Side-chain chemistry of a minibinder against ribosomal protein L33

A protein surface that mixes hydrophobic side chains with acidic ones poses a double problem: a binder must shield the former from water while leaving the latter solvated or paired with polar partners. The site examined here, on 50S ribosomal protein L33 from Pseudomonadota, was such a surface, and the binder was a three-helix protein of 65 residues.

Target sequence: MADKIVIMLLNLNLERPTTLGAPFFQATVAAVMDLEVEMYFAGDSAKLLIRGVAETIHPGTAHEKSVYSFMQDAHEAGCRFFACAGAMEEHGLTLDNAIPQLDGVHGGGTFIGEVIEDHVVTLTY

Starting binder sequence: SEEEREEWRRFVKMAKKILRQKSPEERKEYVRIFMRNYEKLAPKYSPRQALRLAFLRMLEQKRAQ

A model of the two together, with the target as the first chain:
């Protein structure tokens, strides 16, 4: 039975905020259920790891919860956040300007090495 | 607020402790019931509140079995 979920955030569109809450909510649910959860920020999603960015984005539901608040809930539930190195360079994300919840920087080989394991389920957004 | 974040951490710690003790088959059943409860509560409550209430309702439902 799977005990780990690896989430690739590849195609998030920060100009369409209504879709940005769901991946973090699903990660939170998985973590509450005591699954190991890792989230990889690739492409434009890496911008969410820059301090100040996710705080200004709201998924458009009724009320004040920012994308950053969803990210905080997920991370405090135990989800780990990893930036893909290429996306960091592409968007000016550095360890100095990152949110405190950034747990590491990895290349694509790390993701593949994890998702080929039998006990791992993957989700891609 | 910091109080809300601390309550969230306490809830998560409790939930993990309970589910860690369940067999894989029991955990699968617990997850199913939990998510069904969440769907019913989500329109009425904030995500944190709905998750907490859904989990507590699940525990009550399992005790009744």
């Amino acid at each position: 039975m799977a005990d780990k979920i690896v989430i690739m955030l590849l195609n998030l569109n920060l100009e369409r905020p209504t879709t940005l809450g769901a991946p973090f909510f699903q990660a939170t649910v998985a973590a509450v259920m005591d699954l190991e959860v890792e989230m990889y920020f690739a492409g434009d999603s890496a911008k969410l790891l820059i301090r100040g960015v996710a705080e200004t984005i709201h998924p458009g539901t009724a009320h004040e919860k920012s994308v950053y608040s969803f990210m905080q809930d997920a991370h405090e539930a135990g989800c780990r956040f990893f930036a893909c190195a290429g996306a960091m360079e592409e968007h000016g994300l550095t360890l100095d300007n990152a949110i405190p919840q950034l747990d590491g920087v990895h290349g694509g080989g790390t993701f593949i090495g994890e998702v080929i394991e039998d006990h791992v389920v993957t989700l891609t957004y | 607020s910091e109080e809300e974040r601390e309550e969230w951490r306490r809830f998560v710690k409790m939930a993990k402790k309970i589910l860690r003790q369940k067999s894989p088959e029991e955990r699968k059943e617990y997850v199913r019931i939990f998510m069904r409860n969440y769907e019913k509560l989500a329109p009425k409550y904030s995500p944190r509140q709905a998750l907490r209430l859904a989990f507590l309702r699940m525990l009550e439902q399992k005790r009744a079995q």

All structures and outcomes described here were computed, and none was tested by experiment. Each round made one replacement in the template, meaning the best design up to that point, and was judged against it.

1. The replacement K28S left predicted affinity for the target about where it was. In the binder's second helix, Lys28 had rested against target Met1, whereas the shorter serine made no lasting contact. This touch on the target's amino terminus therefore seemed to contribute little, and the starting design remained the template.

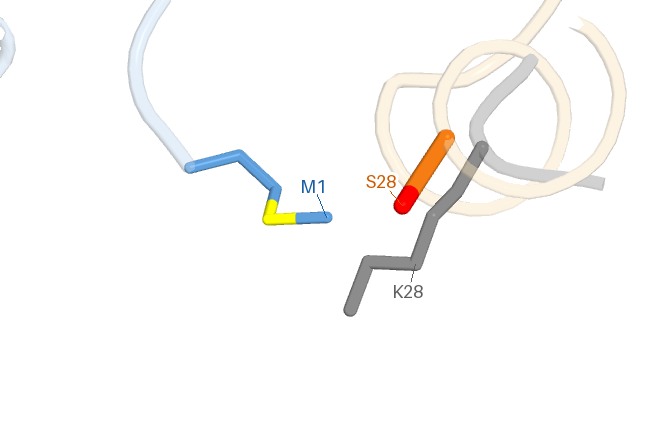
K28S near target Met1, with the old side chain in gray, the new one in orange and the target in blue. Dashes in these pictures mark polar contacts in a single prediction; the text counts only contacts that most of the models share.

2. The K16W change greatly hurt predicted binding. From the first helix, Lys16 had hydrogen-bonded to the backbone of target Ala31 and Ala77, and had both packed against target Asp34 and formed a salt bridge with it. The variant could not be placed reliably on the target and was discarded. A bulky, neutral indole probably could not stand in for an ammonium group held among backbone carbonyls and a carboxylate.

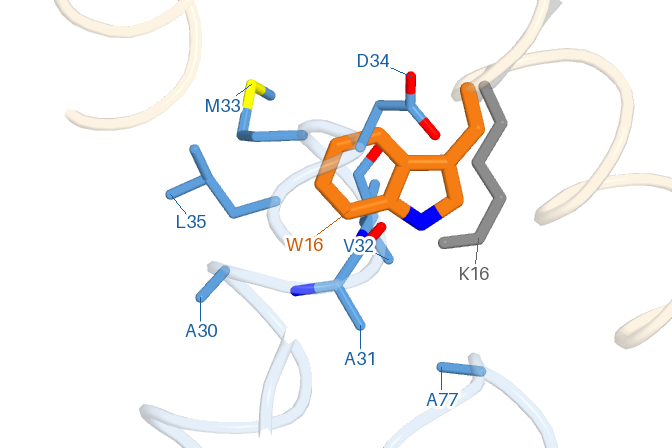
K16W laid onto the template's pose, with target Ala30 to Leu35 and Ala77.

3. Swapping in Y38F gave a design expected to bind about equally well. Tyr38, in the second helix, had lain against target Phe25, and phenylalanine preserved that aromatic contact. The hydroxyl appeared dispensable in this background, but its removal brought no advantage and tyrosine was retained.

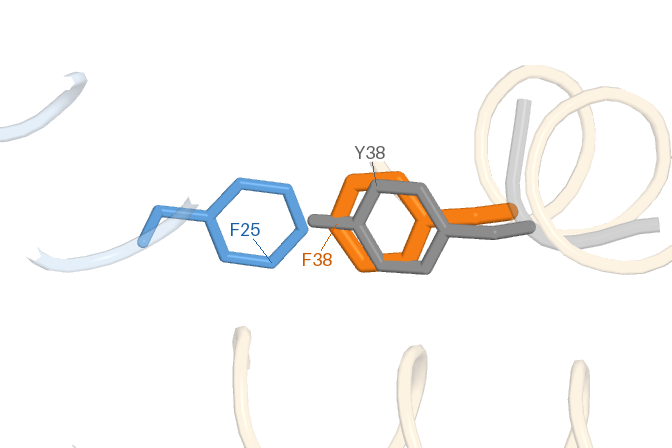
Y38F beside target Phe25.

4. The L51V variant showed essentially unchanged binding in the model. Leu51, in the third helix, had contacted target Phe25, and valine met both Phe25 and Val32. Binder Pro47 and Phe55 also reached target His63 and Val32, respectively, while binder Met35 left target Val29. The packing seemed to have been redistributed without net benefit, and the template stood.

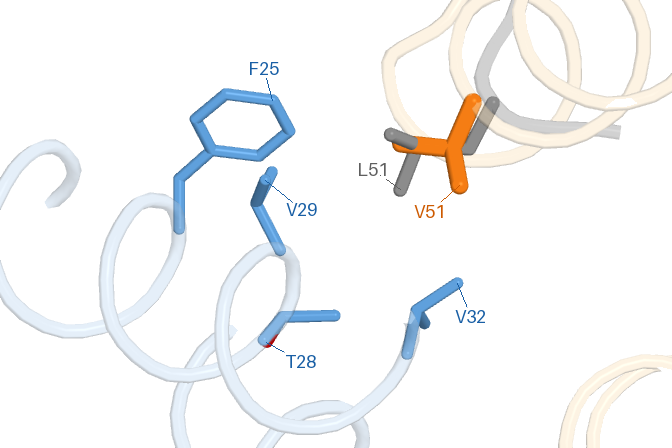
L51V with target Phe25, Thr28, Val29 and Val32.

5. The replacement R27K improved predicted affinity. Arg27, in the second helix, had only grazed target Met33 and Asp34, but lysine formed a salt bridge with Asp34 and a hydrogen bond to its backbone. Binder Phe55 also gained contact with target Val32. Since the charge was conserved, the benefit probably lay in geometry, with the compact ammonium group fitting where the broad guanidinium had not. This variant became the template.

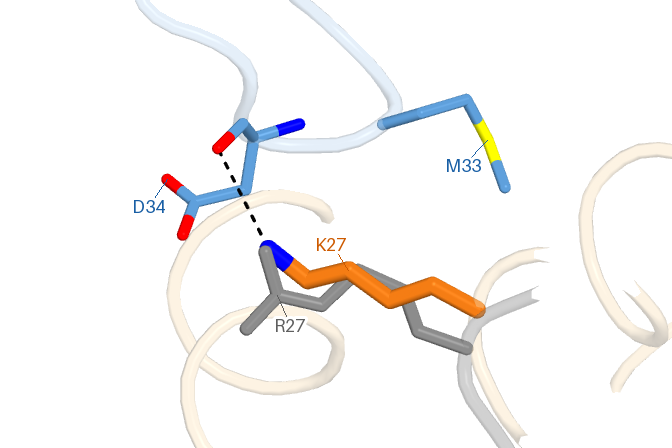
R27K beside target Met33 and Asp34.

6. The W8L change hurt modelled binding and was not kept. Trp8, in the first helix, had packed against target Thr28 and Asp73 and donated a hydrogen bond to the Asp73 backbone. Leucine, smaller and without a side-chain donor, retained only the packing on Asp73. The salt bridge from binder Arg5 to target Glu76 and the contact of binder Met35 with target Val29 also disappeared. Both the breadth and the NH group of the indole may have mattered.

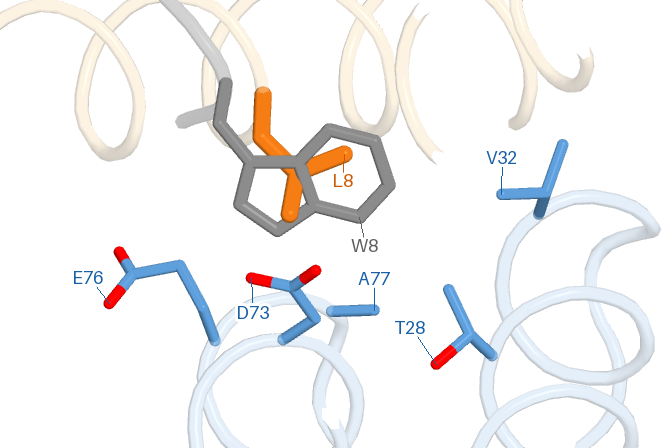
W8L with target Thr28, Val32, Asp73, Glu76 and Ala77.

7. Introducing V12K left a design predicted to be a far weaker binder. Val12, in the first helix, had sat against target Ala77, and with lysine there no dependable binding arrangement emerged. A long, charged side chain was presumably hard to accommodate in a close nonpolar contact, so valine stayed.

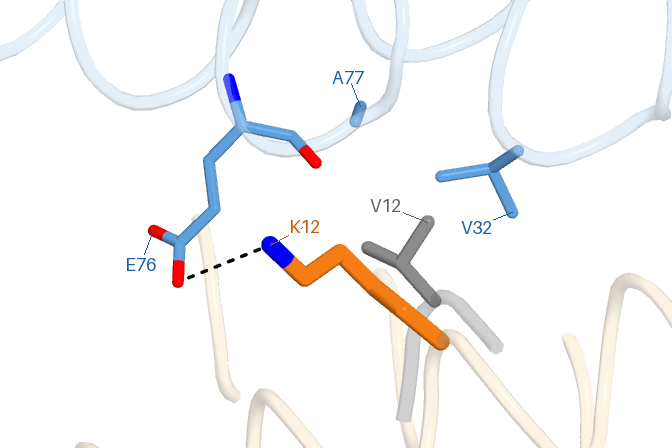
V12K with target Val32, Glu76 and Ala77.

8. The R20A variant showed about the same computed binding and was not adopted. In this template, Arg20 of the first helix made only glancing contact with target Asp34, as did alanine. Although the arginine had formed a salt bridge there in the starting design, that pairing appeared to be loose and expendable.

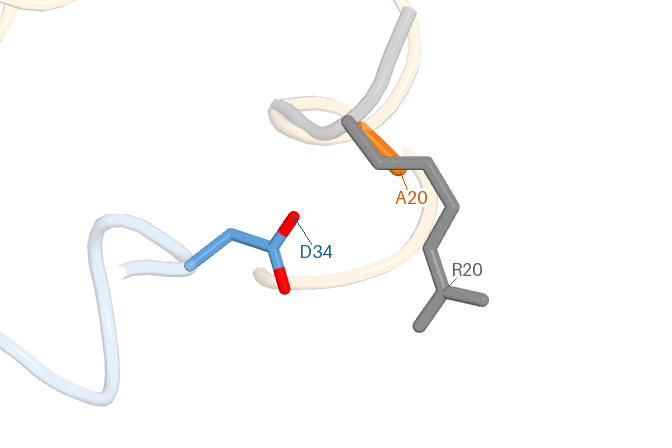
R20A near target Asp34.

9. The replacement L19M greatly improved predicted affinity. Leu19, in the first helix, had packed against target Met33, and methionine kept the same partner. The new contacts arose elsewhere: binder Lys27 hydrogen-bonded to the Met33 backbone, and binder Phe34 met target Val32. The flexible, unbranched side chain may have let the surrounding residues settle more closely on the target. The variant, carrying R27K and L19M, became the template.

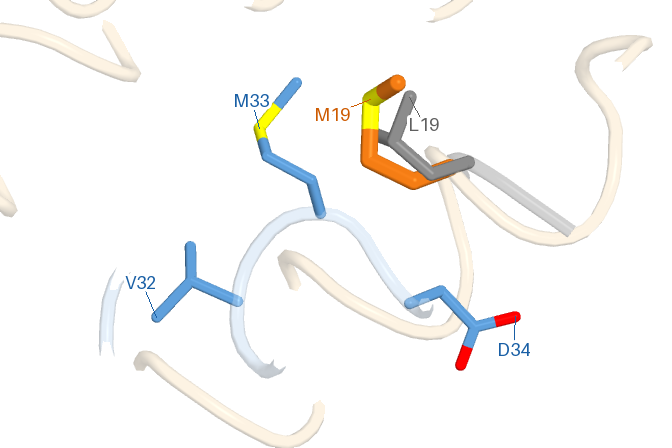
L19M with target Val32, Met33 and Asp34.

10. The Y38F change, repeated on this template, hurt predicted binding and was rejected. The ring still lay against target Phe25, but the newly gained contacts of binder Lys27 and Phe34 were lost, as was packing between binder Met35 and Phe25. Because the same replacement had been neutral in round 3, the value of tyrosine seemed to depend on context, perhaps through support of the fit that accompanied Met19.

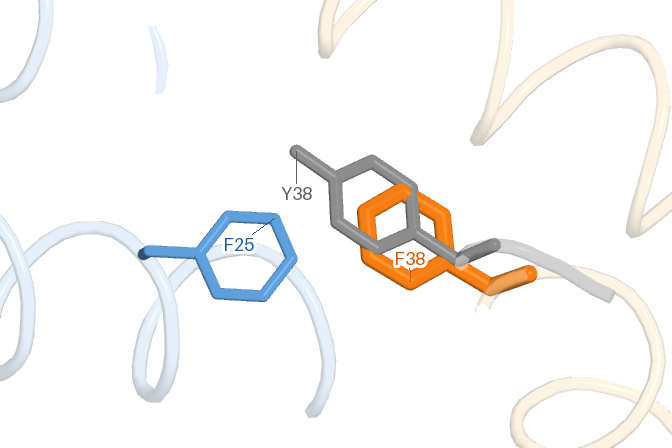
Y38F in the Met19 template, beside target Phe25.

11. Swapping in M58R produced a much weaker binder in the model. Met58, in the third helix, had merely brushed target Met33, and arginine found no stable partner. Binder Pro47 gained contact with target Phe70, but target Asp34 lost its salt bridge to binder Lys16 and its backbone hydrogen bond to Lys27, and binder Phe34 parted from target Val29. An added charge beside the hydrophobic patch plausibly disturbed these neighbours. Methionine was retained.

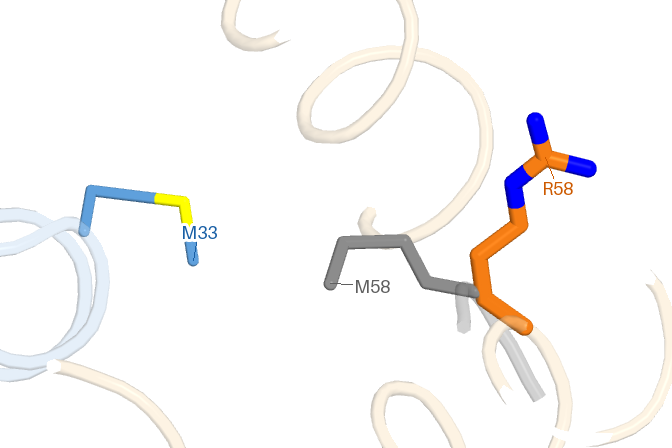
M58R near target Met33.

12. The Y45Q variant showed no appreciable change in predicted binding. Tyr45, in a binder loop, had made a backbone hydrogen bond to target His63, while glutamine had no persistent contact. That bond appeared to add little, and the template was unchanged.

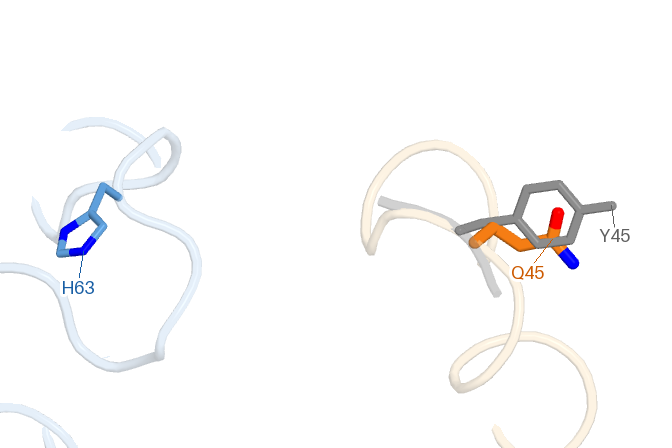
Y45Q near target His63.

13. The replacement R5V left expected affinity much as it was. Arg5, in the first helix, had leaned on target Gln72 and formed a salt bridge with Glu76, and valine did neither. Exposed ion pairs often yield little because water competes for both charges, which may explain the tolerance. The replacement was not carried forward.

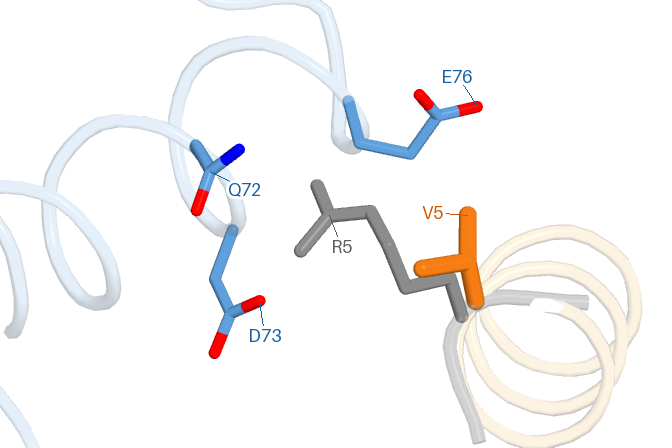
R5V with target Gln72, Asp73 and Glu76.

14. The A42L change hurt computed binding, although neither residue at this second-helix position held a contact with the target. Binder Pro47 and Leu51 gained packing on target Phe70 and Val32, respectively. However, binder Lys16 no longer packed against target Asp34, Lys27 lost its bond to the target Met33 backbone, and Phe34 left target Val32. The larger side chain may have acted indirectly by shifting the binder's helices, and alanine was kept.

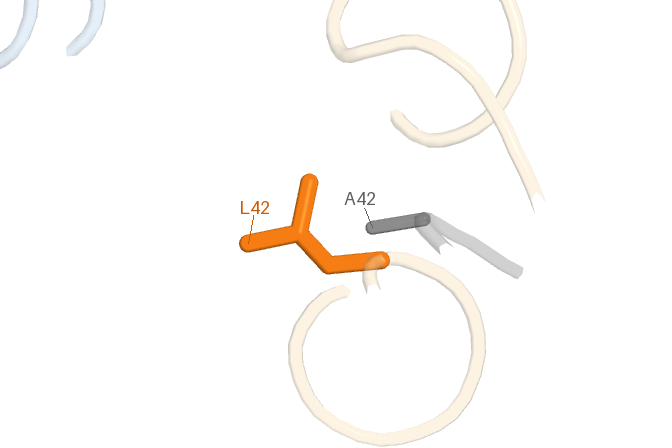
A42L, with no target residue near enough to be drawn.

15. Introducing V31L gave a design predicted to bind more strongly. Like Val31 before it, leucine packed from the second helix against target Met33, while binder Met35 lost contact with target Phe25 and binder Phe55 with Met33. The contacts did not explain the gain, though the longer side chain may have filled the space beside Met33 better. This variant became the template.

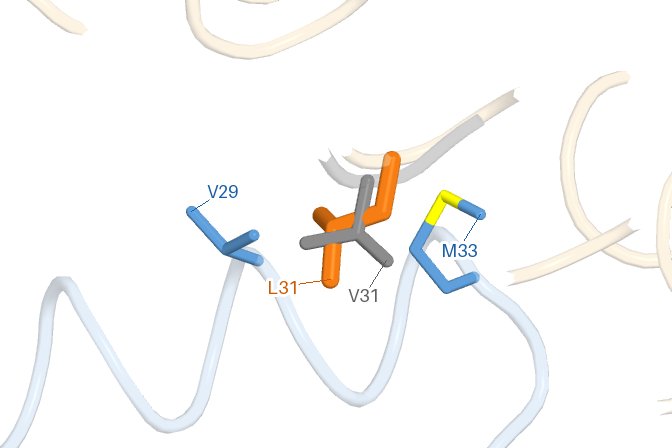
V31L with target Val29 and Met33.

16. The P24M variant showed roughly unchanged binding in the model and was not adopted. Pro24, early in the second helix, had touched target Met1, and methionine extended to Asp3 and Leu35 as well. Binder Lys27 gained packing on target Met33, while binder Lys28 lost Met1. As in round 1, contact near the target's amino terminus seemed to count for little.

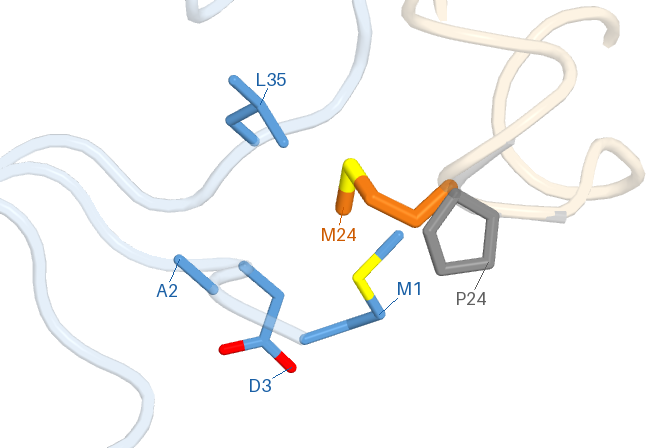
P24M with target Met1, Ala2, Asp3 and Leu35.

The best design overall was that of round 15, which combined L19M, R27K and V31L. It was predicted to bind far better than the starting design, and its interface was modelled with confidence.

Final binder sequence: SEEEREEWRRFVKMAKKIMRQKSPEEKKEYLRIFMRNYEKLAPKYSPRQALRLAFLRMLEQKRAQ

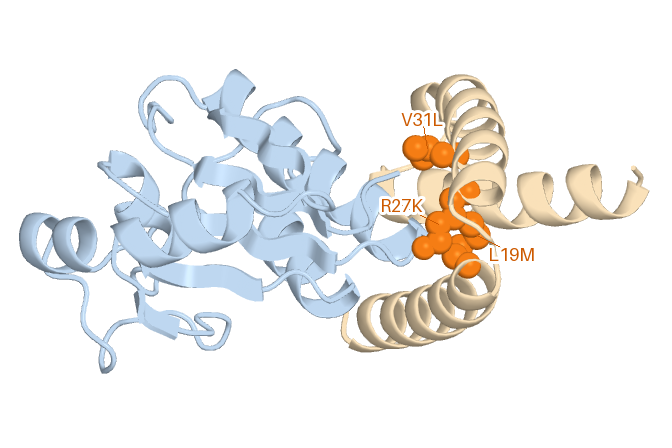
The final complex, with the target in pale blue, the binder in pale orange and the side chains from L19M, R27K and V31L as orange spheres.

Taken together, the predictions favored a closely fitted hydrophobic cover over target Val32 and Met33. Methionine was preferred to leucine at binder position 19 and leucine to valine at position 31, with binder Phe11, Phe34 and Phe55 completing the cover. Alongside it, the models favored a small nonpolar residue at position 12 against target Ala77, tryptophan at position 8 for packing and a bond to the target Asp73 backbone, and, once Met19 was present, tyrosine at position 38 against target Phe25. The preferred polar anchors were lysines at positions 16 and 27, which engaged target Asp34 and nearby backbone groups.

The predictions disfavored positive charge at binder positions 12 and 58, a bulky aromatic in place of Lys16, a smaller aliphatic residue in place of Trp8, and added bulk at Ala42. They were largely indifferent to the replacements tried at positions 5, 20, 24, 28, 45 and 51, which suggested that the fit around target Val32, Met33 and Asp34 mattered more than additional contact at the rim.